# Nanobody substitutions against a RelE family toxin

The target, a type II toxin-antitoxin system RelE family toxin from unclassified Thioalkalivibrio (possibly one domain of it): MDARDGAFVMLPVGKPFSTLFFVYRLNYKKSALKCLARMPRGERQRVTGALSRLARDPDEPALDVRPLQGREGYRLRIGRWRVLFRRQDDDLIILVLDAGARGGIYK

The starting nanobody: QVQLQESGGGLVQPGGSLRLSCAASGSISKIIAMGWYRQAPGKQRELVAAINSRGVTIYADSVKGRFTISRDNAKNTVYLQMNSLKPEDTAVYYCTATKPSTRETYWGQGTQVTVSS

This is the structural model for those sequences.
Amino acid sequence: MDARDGAFVMLPVGKPFSTLFFVYRLNYKKSALKCLARMPRGERQRVTGALSRLARDPDEPALDVRPLQGREGYRLRIGRWRVLFRRQDDDLIILVLDAGARGGIYK
Amino acid sequence: QVQLQESGGGLVQPGGSLRLSCAASGSISKIIAMGWYRQAPGKQRELVAAINSRGVTIYADSVKGRFTISRDNAKNTVYLQMNSLKPEDTAVYYCTATKPSTRETYWGQGTQVTVSS
Repeated sequence: MDARDGAFVMLPVGKPFSTLFFVYRLNYKKSALKCLARMPRGERQRVTGALSRLARDPDEPALDVRPLQGREGYRLRIGRWRVLFRRQDDDLIILVLDAGARGGIYK
Repeated sequence: QVQLQESGGGLVQPGGSLRLSCAASGSISKIIAMGWYRQAPGKQRELVAAINSRGVTIYADSVKGRFTISRDNAKNTVYLQMNSLKPEDTAVYYCTATKPSTRETYWGQGTQVTVSS
């Protein structure tokens, strides 16, 4: 049985639910928002696209996700960009803690 | 490992009501959804209702307006209030719980609901 069978619920007529049953809400800290705002537009679209995929399935194999060393949370890599996040599975929330270019965000 | 214990099934007349309960125990952290499936003889198992950790619910069209799913977060227990029961609701009802890691789904052993005209 496909574990994702209940991920989408369509209204009888018209629009699919924009809040999917298994989809995480993305909540951003200010530092992450500031970094996103300063990214070149094309790179920002790639990063926000990857975050959308993360929210739909934080265990998606194609996403480059690794646990952080010595602290709680994870790192998502998109090209030269890294996004630090935590999963609050009990609430279906991904808390985006910080973002930055390689080497500039692990401090 | 998650263990699911259903209760509340039984025999009921058409138009009657039953309330199913399902308590989750074991490794219950990270359960993001609980729900109910049912299977009538000779039919495929089908989703009846589910509720996620934010309280969002989904229902099969055949039960909308008659069945209500709810969850007690403190007890990791899900309930299915079944009103206006029809003979076609006769089935084994299975509780489910889903974890996010691999969308891993756990199943109870089922509880029989019989609606007899």

The target site includes loop residues D5 to M10, F17, F21, F22 and Y24, acidic loop residues D59 and D89 to D91, strand residues R25, R87, L92 and I93, and helical R56. Numbering is sequential along each chain, without an antibody scheme.

All structures and binding effects here are computed, and none should be taken as an experimental result. Substitutions are always in the nanobody, and each mutant is built on and compared with the reference, the best design so far. The starting design has no reliable pose, so its residues' contacts are unknown.

1. What does N52Q+R54L+T105S do, lengthening an amide and removing a charge in CDR2 while trimming a methyl in CDR3? Prediction: the combination is deleterious. Its pose is uncertain, and no one substitution can be blamed.

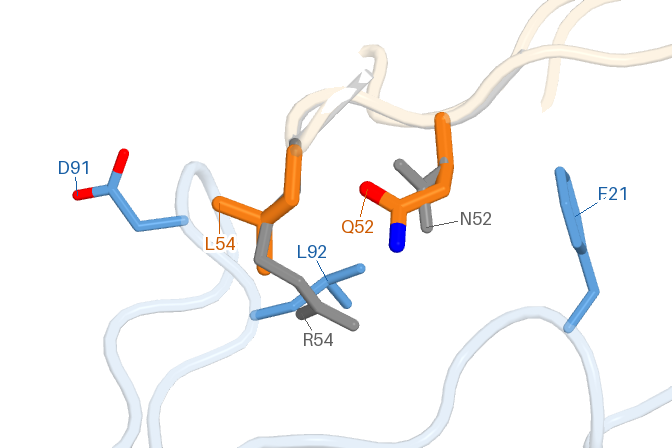
R54L and N52Q near target F21, D91 and L92, with old side chains gray, new ones orange and target residues blue. These views use one predicted model apiece and draw its polar contacts as dashes; a bond that most other predictions lack is treated as absent in the text.

2. How does I58L+S101V fare, rebranching a CDR2 side chain and replacing a CDR3 hydroxyl? Prediction: it is neutral and is not kept. L58 rests against target S18 and F21, while V101 grazes D59 and R87, contacts that bring no overall gain.

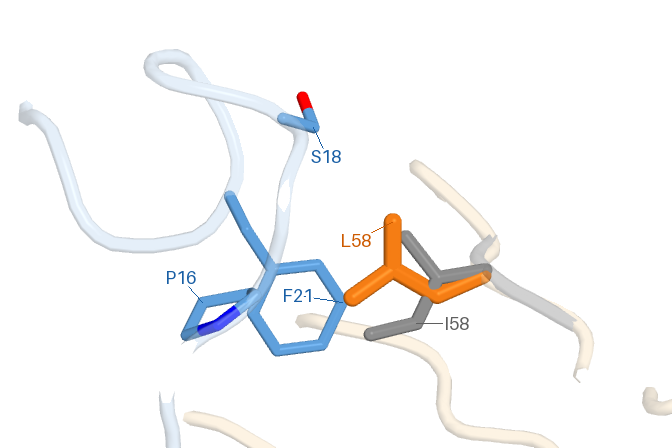
I58L with target P16, S18 and F21.

3. Does T102N, trading a hydroxyl for an amide in CDR3, matter? Prediction: it is harmless but no advance. N102 only brushes target D57, probably too lightly to count.

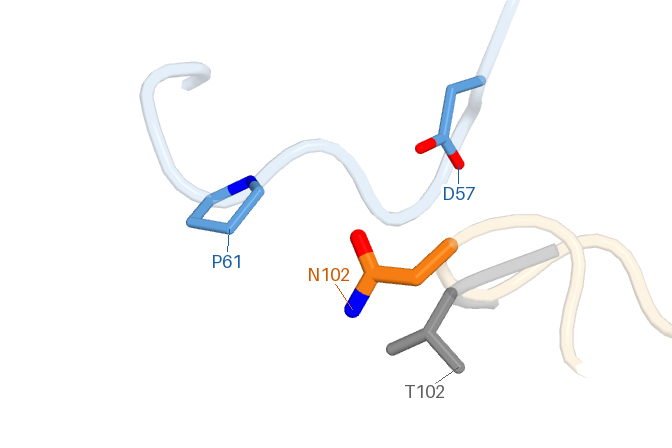
T102N with target D57 and P61.

4. What about A50F+I58G, which adds a ring at one CDR2 position and strips the side chain from another? Prediction: the pair is unfavorable. There is no dependable pose to separate the added bulk from the lost bulk.

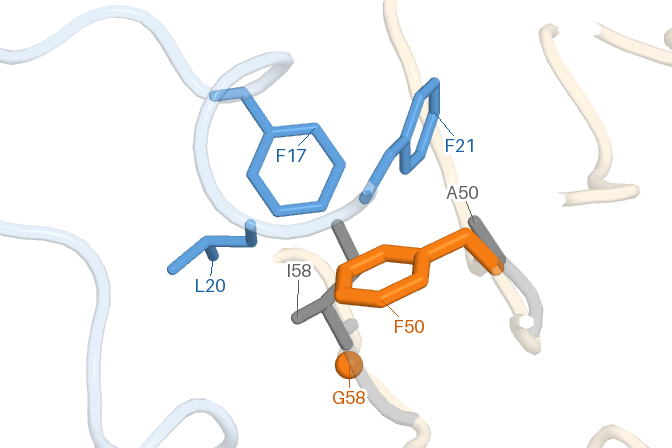
A50F and I58G with target F17, L20 and F21.

5. What happens when T102P constrains the CDR3 backbone? Prediction: the effect is neutral, and the reference stays. P102 makes no lasting target contact, which may explain why both proline and asparagine are tolerated.

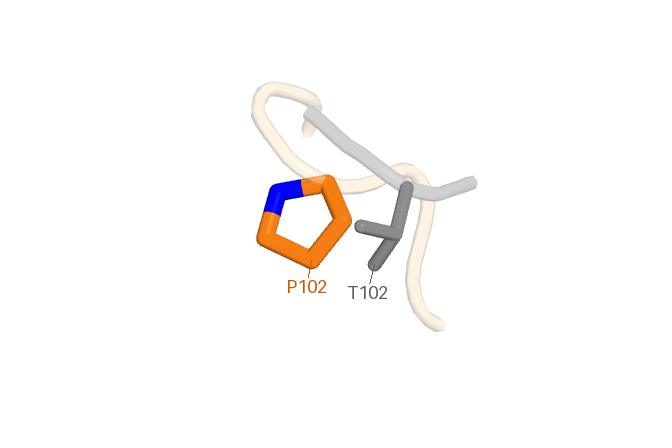
T102P, with no target residue close enough to draw.

6. How does A33L+R54Y+S101G behave, with more bulk in CDR1, an aromatic in CDR2 and a looser CDR3? Prediction: it is harmful. The binding mode remains unresolved, leaving the cause open.

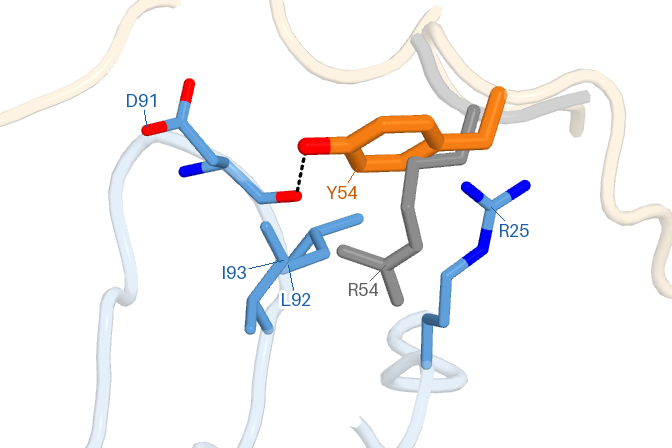
R54Y with target R25, D91, L92 and I93.

7. What follows from N52G+R103K, which deletes the CDR2 amide and swaps one cation for another in CDR3? Prediction: this mutant is deleterious. Preserving the charge is not enough, though without a credible pose either change could be responsible.

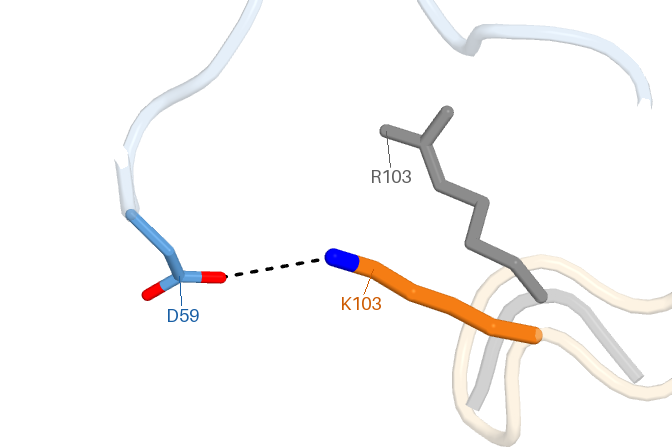
R103K with target D59.

8. What if K30W+I58T+R103Y puts aromatics in place of charges in CDR1 and CDR3, and a hydroxyl in CDR2? Prediction: the set is unfavorable. Large rings can bury plenty of surface, but these yield no well-defined complex.

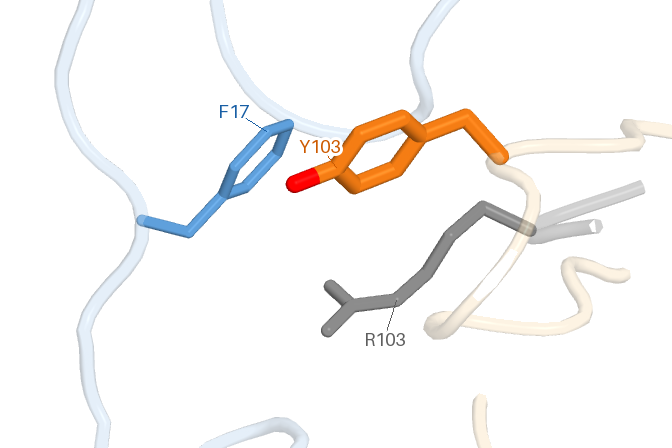
R103Y with target F17.

9. How does N52M do, replacing the CDR2 amide with a flexible thioether? Prediction: it is harmful, with no settled pose. Since glutamine and glycine also appear in poorer mutants, asparagine's particular length and hydrogen bonding may matter.

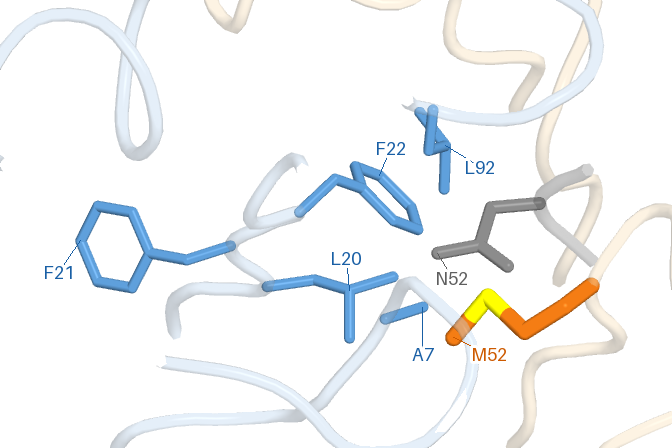
N52M with target A7, L20, F21, F22 and L92.

10. What is the effect of I51L+S53W+R103K, two conservative swaps plus a large ring in CDR2? Prediction: together they are deleterious. Tryptophan is the most drastic change, but no trustworthy contacts single it out.

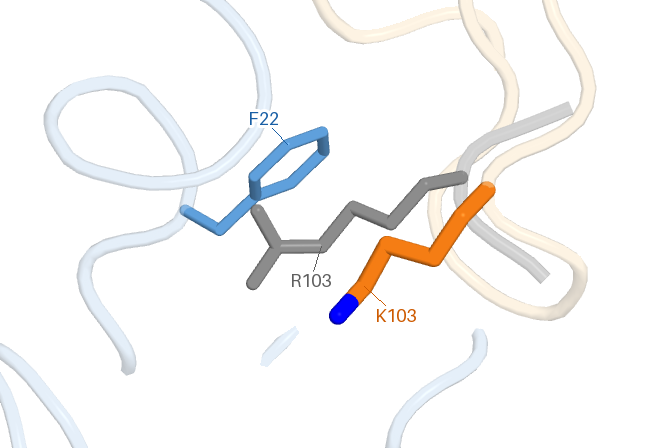
R103K with target F22.

11. What does S53N do, putting a larger polar group in CDR2? Prediction: it is unfavorable. The pose is undetermined, but this result and the tryptophan mutant hint that position 53 has little room.

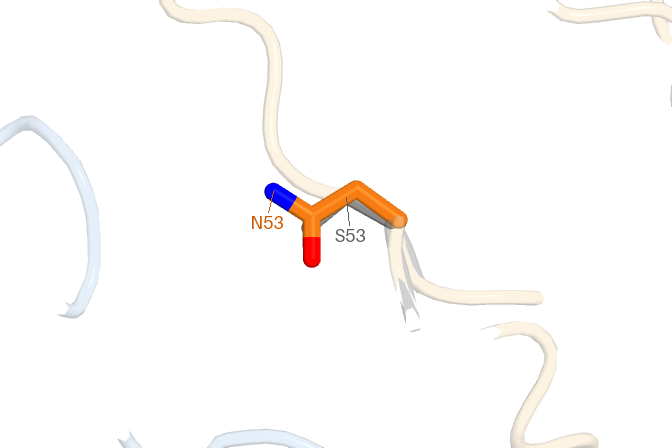
S53N, with no target residue within drawing range.

12. How does R54L fare by itself, removing a CDR2 charge? Prediction: it is harmful and gives no reliable pose. The tyrosine mutant also falls short, so arginine's reach or charge may be useful.

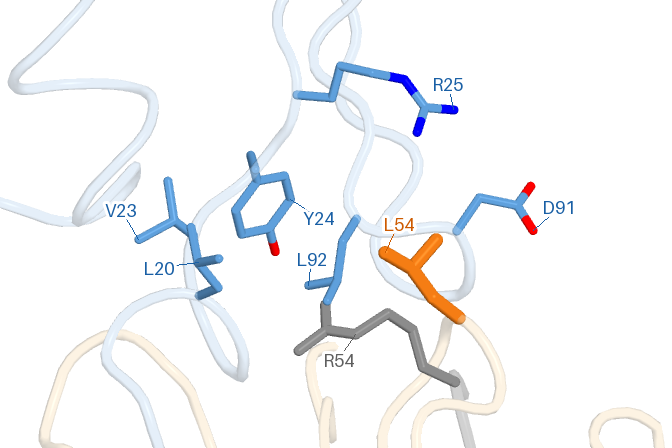
R54L with target L20, Y24, R25, D91 and L92.

13. What comes of I58V+T98Y+R103Y, a shorter CDR2 side chain and two tyrosines in CDR3? Prediction: the trio is deleterious. The model cannot place it with confidence, so contacts offer no explanation.

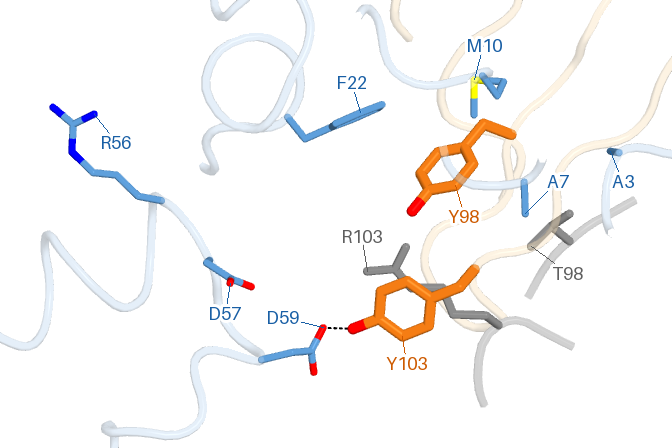
R103Y and T98Y with target M10, F22, R56, D57 and D59.

14. What if S101G+R103S shrinks two CDR3 side chains? Prediction: the change is unfavorable, and the pose stays unclear. Added flexibility or the loss of arginine could each be the cost.

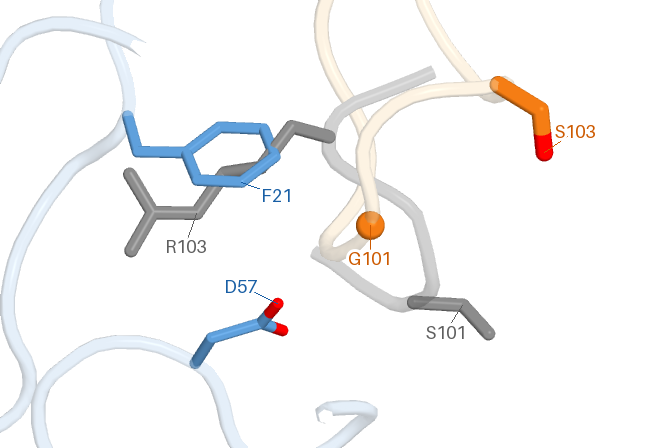
R103S and S101G with target F21 and D57.

15. Does V56D+T102P, an acid in CDR2 alongside the CDR3 proline, make a difference? Prediction: it is harmless, though not adopted. D56 skims target F21 and P102 has no persistent partner, suggesting that both are peripheral.

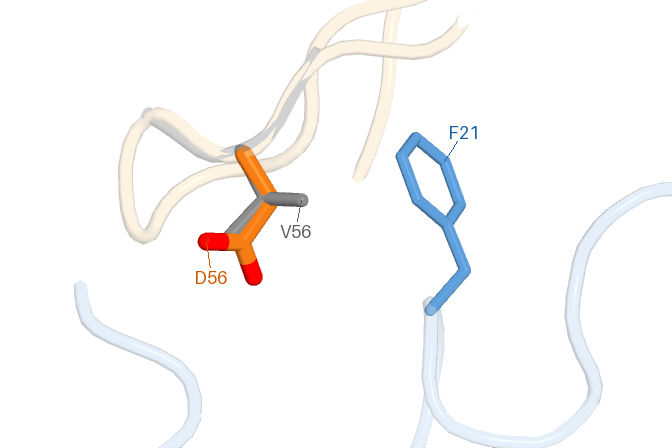
V56D with target F21.

16. How does CDR2 respond to N52T+V56Y, a shorter polar residue and a new aromatic? Prediction: the pair is harmful. No firm pose emerges, but the result matches every other mutant that gives up N52.

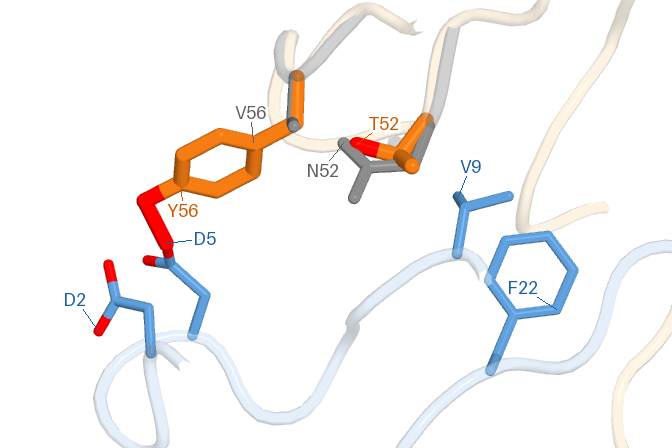
N52T and V56Y with target D2, D5, V9 and F22.

17. What does K30G+S101P do, freeing the CDR1 backbone while stiffening CDR3? Prediction: it is beneficial and becomes the reference. The G30 backbone hydrogen-bonds to target D90, and P101 lies against D59. Glycine may let CDR1 approach the acidic loop, and proline may hold CDR3 in shape, consistent with the poorer S101G mutants. Neither is tested alone, so the credit is shared.

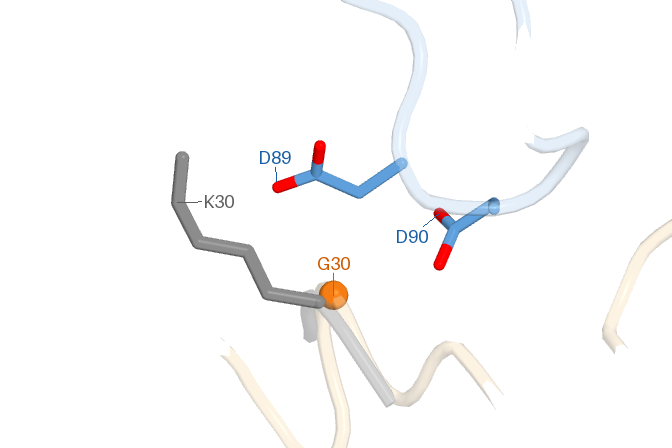
K30G with target D89 and D90.

18. In the new reference, CDR2 residue S53 hydrogen-bonds to the backbone of target D89, D90 and L92, and presses against D90. What happens when S53A removes its hydroxyl? Prediction: the substitution is helpful and is carried forward. The pose shifts, and A53 nestles against D90, D91 and L92. Burying a hydroxyl costs its interactions with water, so a snug methyl may be worth more than those hydrogen bonds. A tight space would also fit the earlier asparagine and tryptophan results.

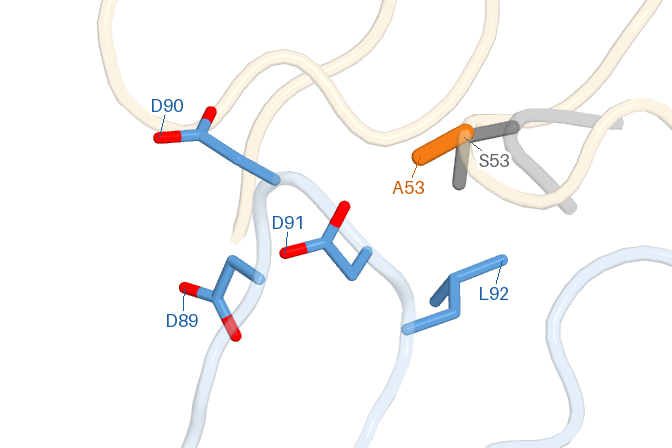
S53A with target D89, D90, D91 and L92.

19. T57 in CDR2 and T102 and E104 in CDR3 have no stable target contacts. What does T57I+T102N+E104L do? Prediction: it is favorable and becomes the reference. I57 and N102 still lack steady partners, and L104 just reaches target M10. The pose shifts again, and framework Y37 gains contact with target F17. Losing a negative charge near an acidic site may help, but these contacts explain the gain only partly, and no substitution is isolated on this background.

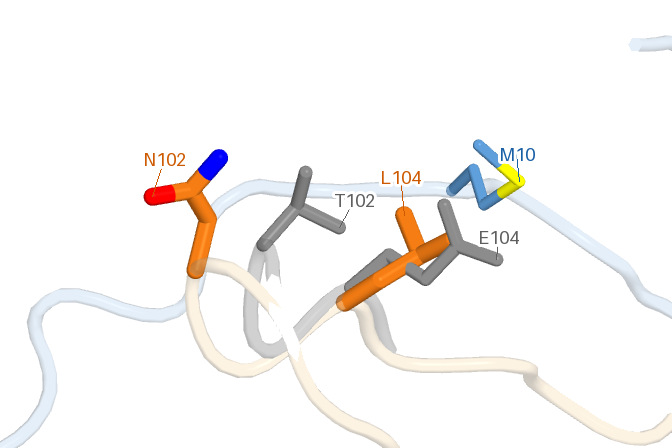
E104L and T102N with target M10.

The best design overall carries K30G+S53A+T57I+S101P+T102N+E104L. It is predicted to be far better than the start, although confidence in its interface is only moderate.

Its sequence: QVQLQESGGGLVQPGGSLRLSCAASGSISGIIAMGWYRQAPGKQRELVAAINARGVIIYADSVKGRFTISRDNAKNTVYLQMNSLKPEDTAVYYCTATKPPNRLTYWGQGTQVTVSS

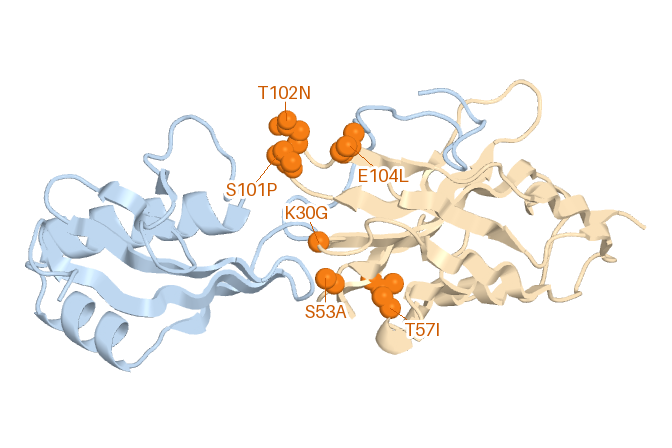
The final complex, with the target pale blue, the nanobody pale orange and the substituted side chains as orange spheres.

## What this target wants from a binder

The predictions favor nonpolar cover for the target's phenylalanines. Nanobody Y37, L47 and I58 meet F17, while A33, A50, N52 and I58 surround F21. I32, T98 and R103 lie against F22. Framework W107 packs along target F8, V9 and M10 and makes a backbone-to-backbone hydrogen bond with F8. Several of these binder positions are never varied, so their importance is inferred from structure alone.

Around the target's D89 to L92 segment, the models favor small residues and a close fit: alanine at binder position 53, and glycine at 30 with its backbone bond to D90. That glycine is supported only together with proline at 101, which sits on target D59. N52 is worth keeping, probably because it both hydrogen-bonds to the F21 backbone and packs against F21 and L92. R54 also does better than leucine, packing on target R25, D91 and L92 despite sharing R25's positive charge. Position 102 appears permissive.

The predictions argue against replacing N52, enlarging position 53 or putting leucine at 54. Losing R103, shrinking I58 and placing glycine at 101 also look risky, though that evidence comes entirely from combined substitutions with uncertain poses.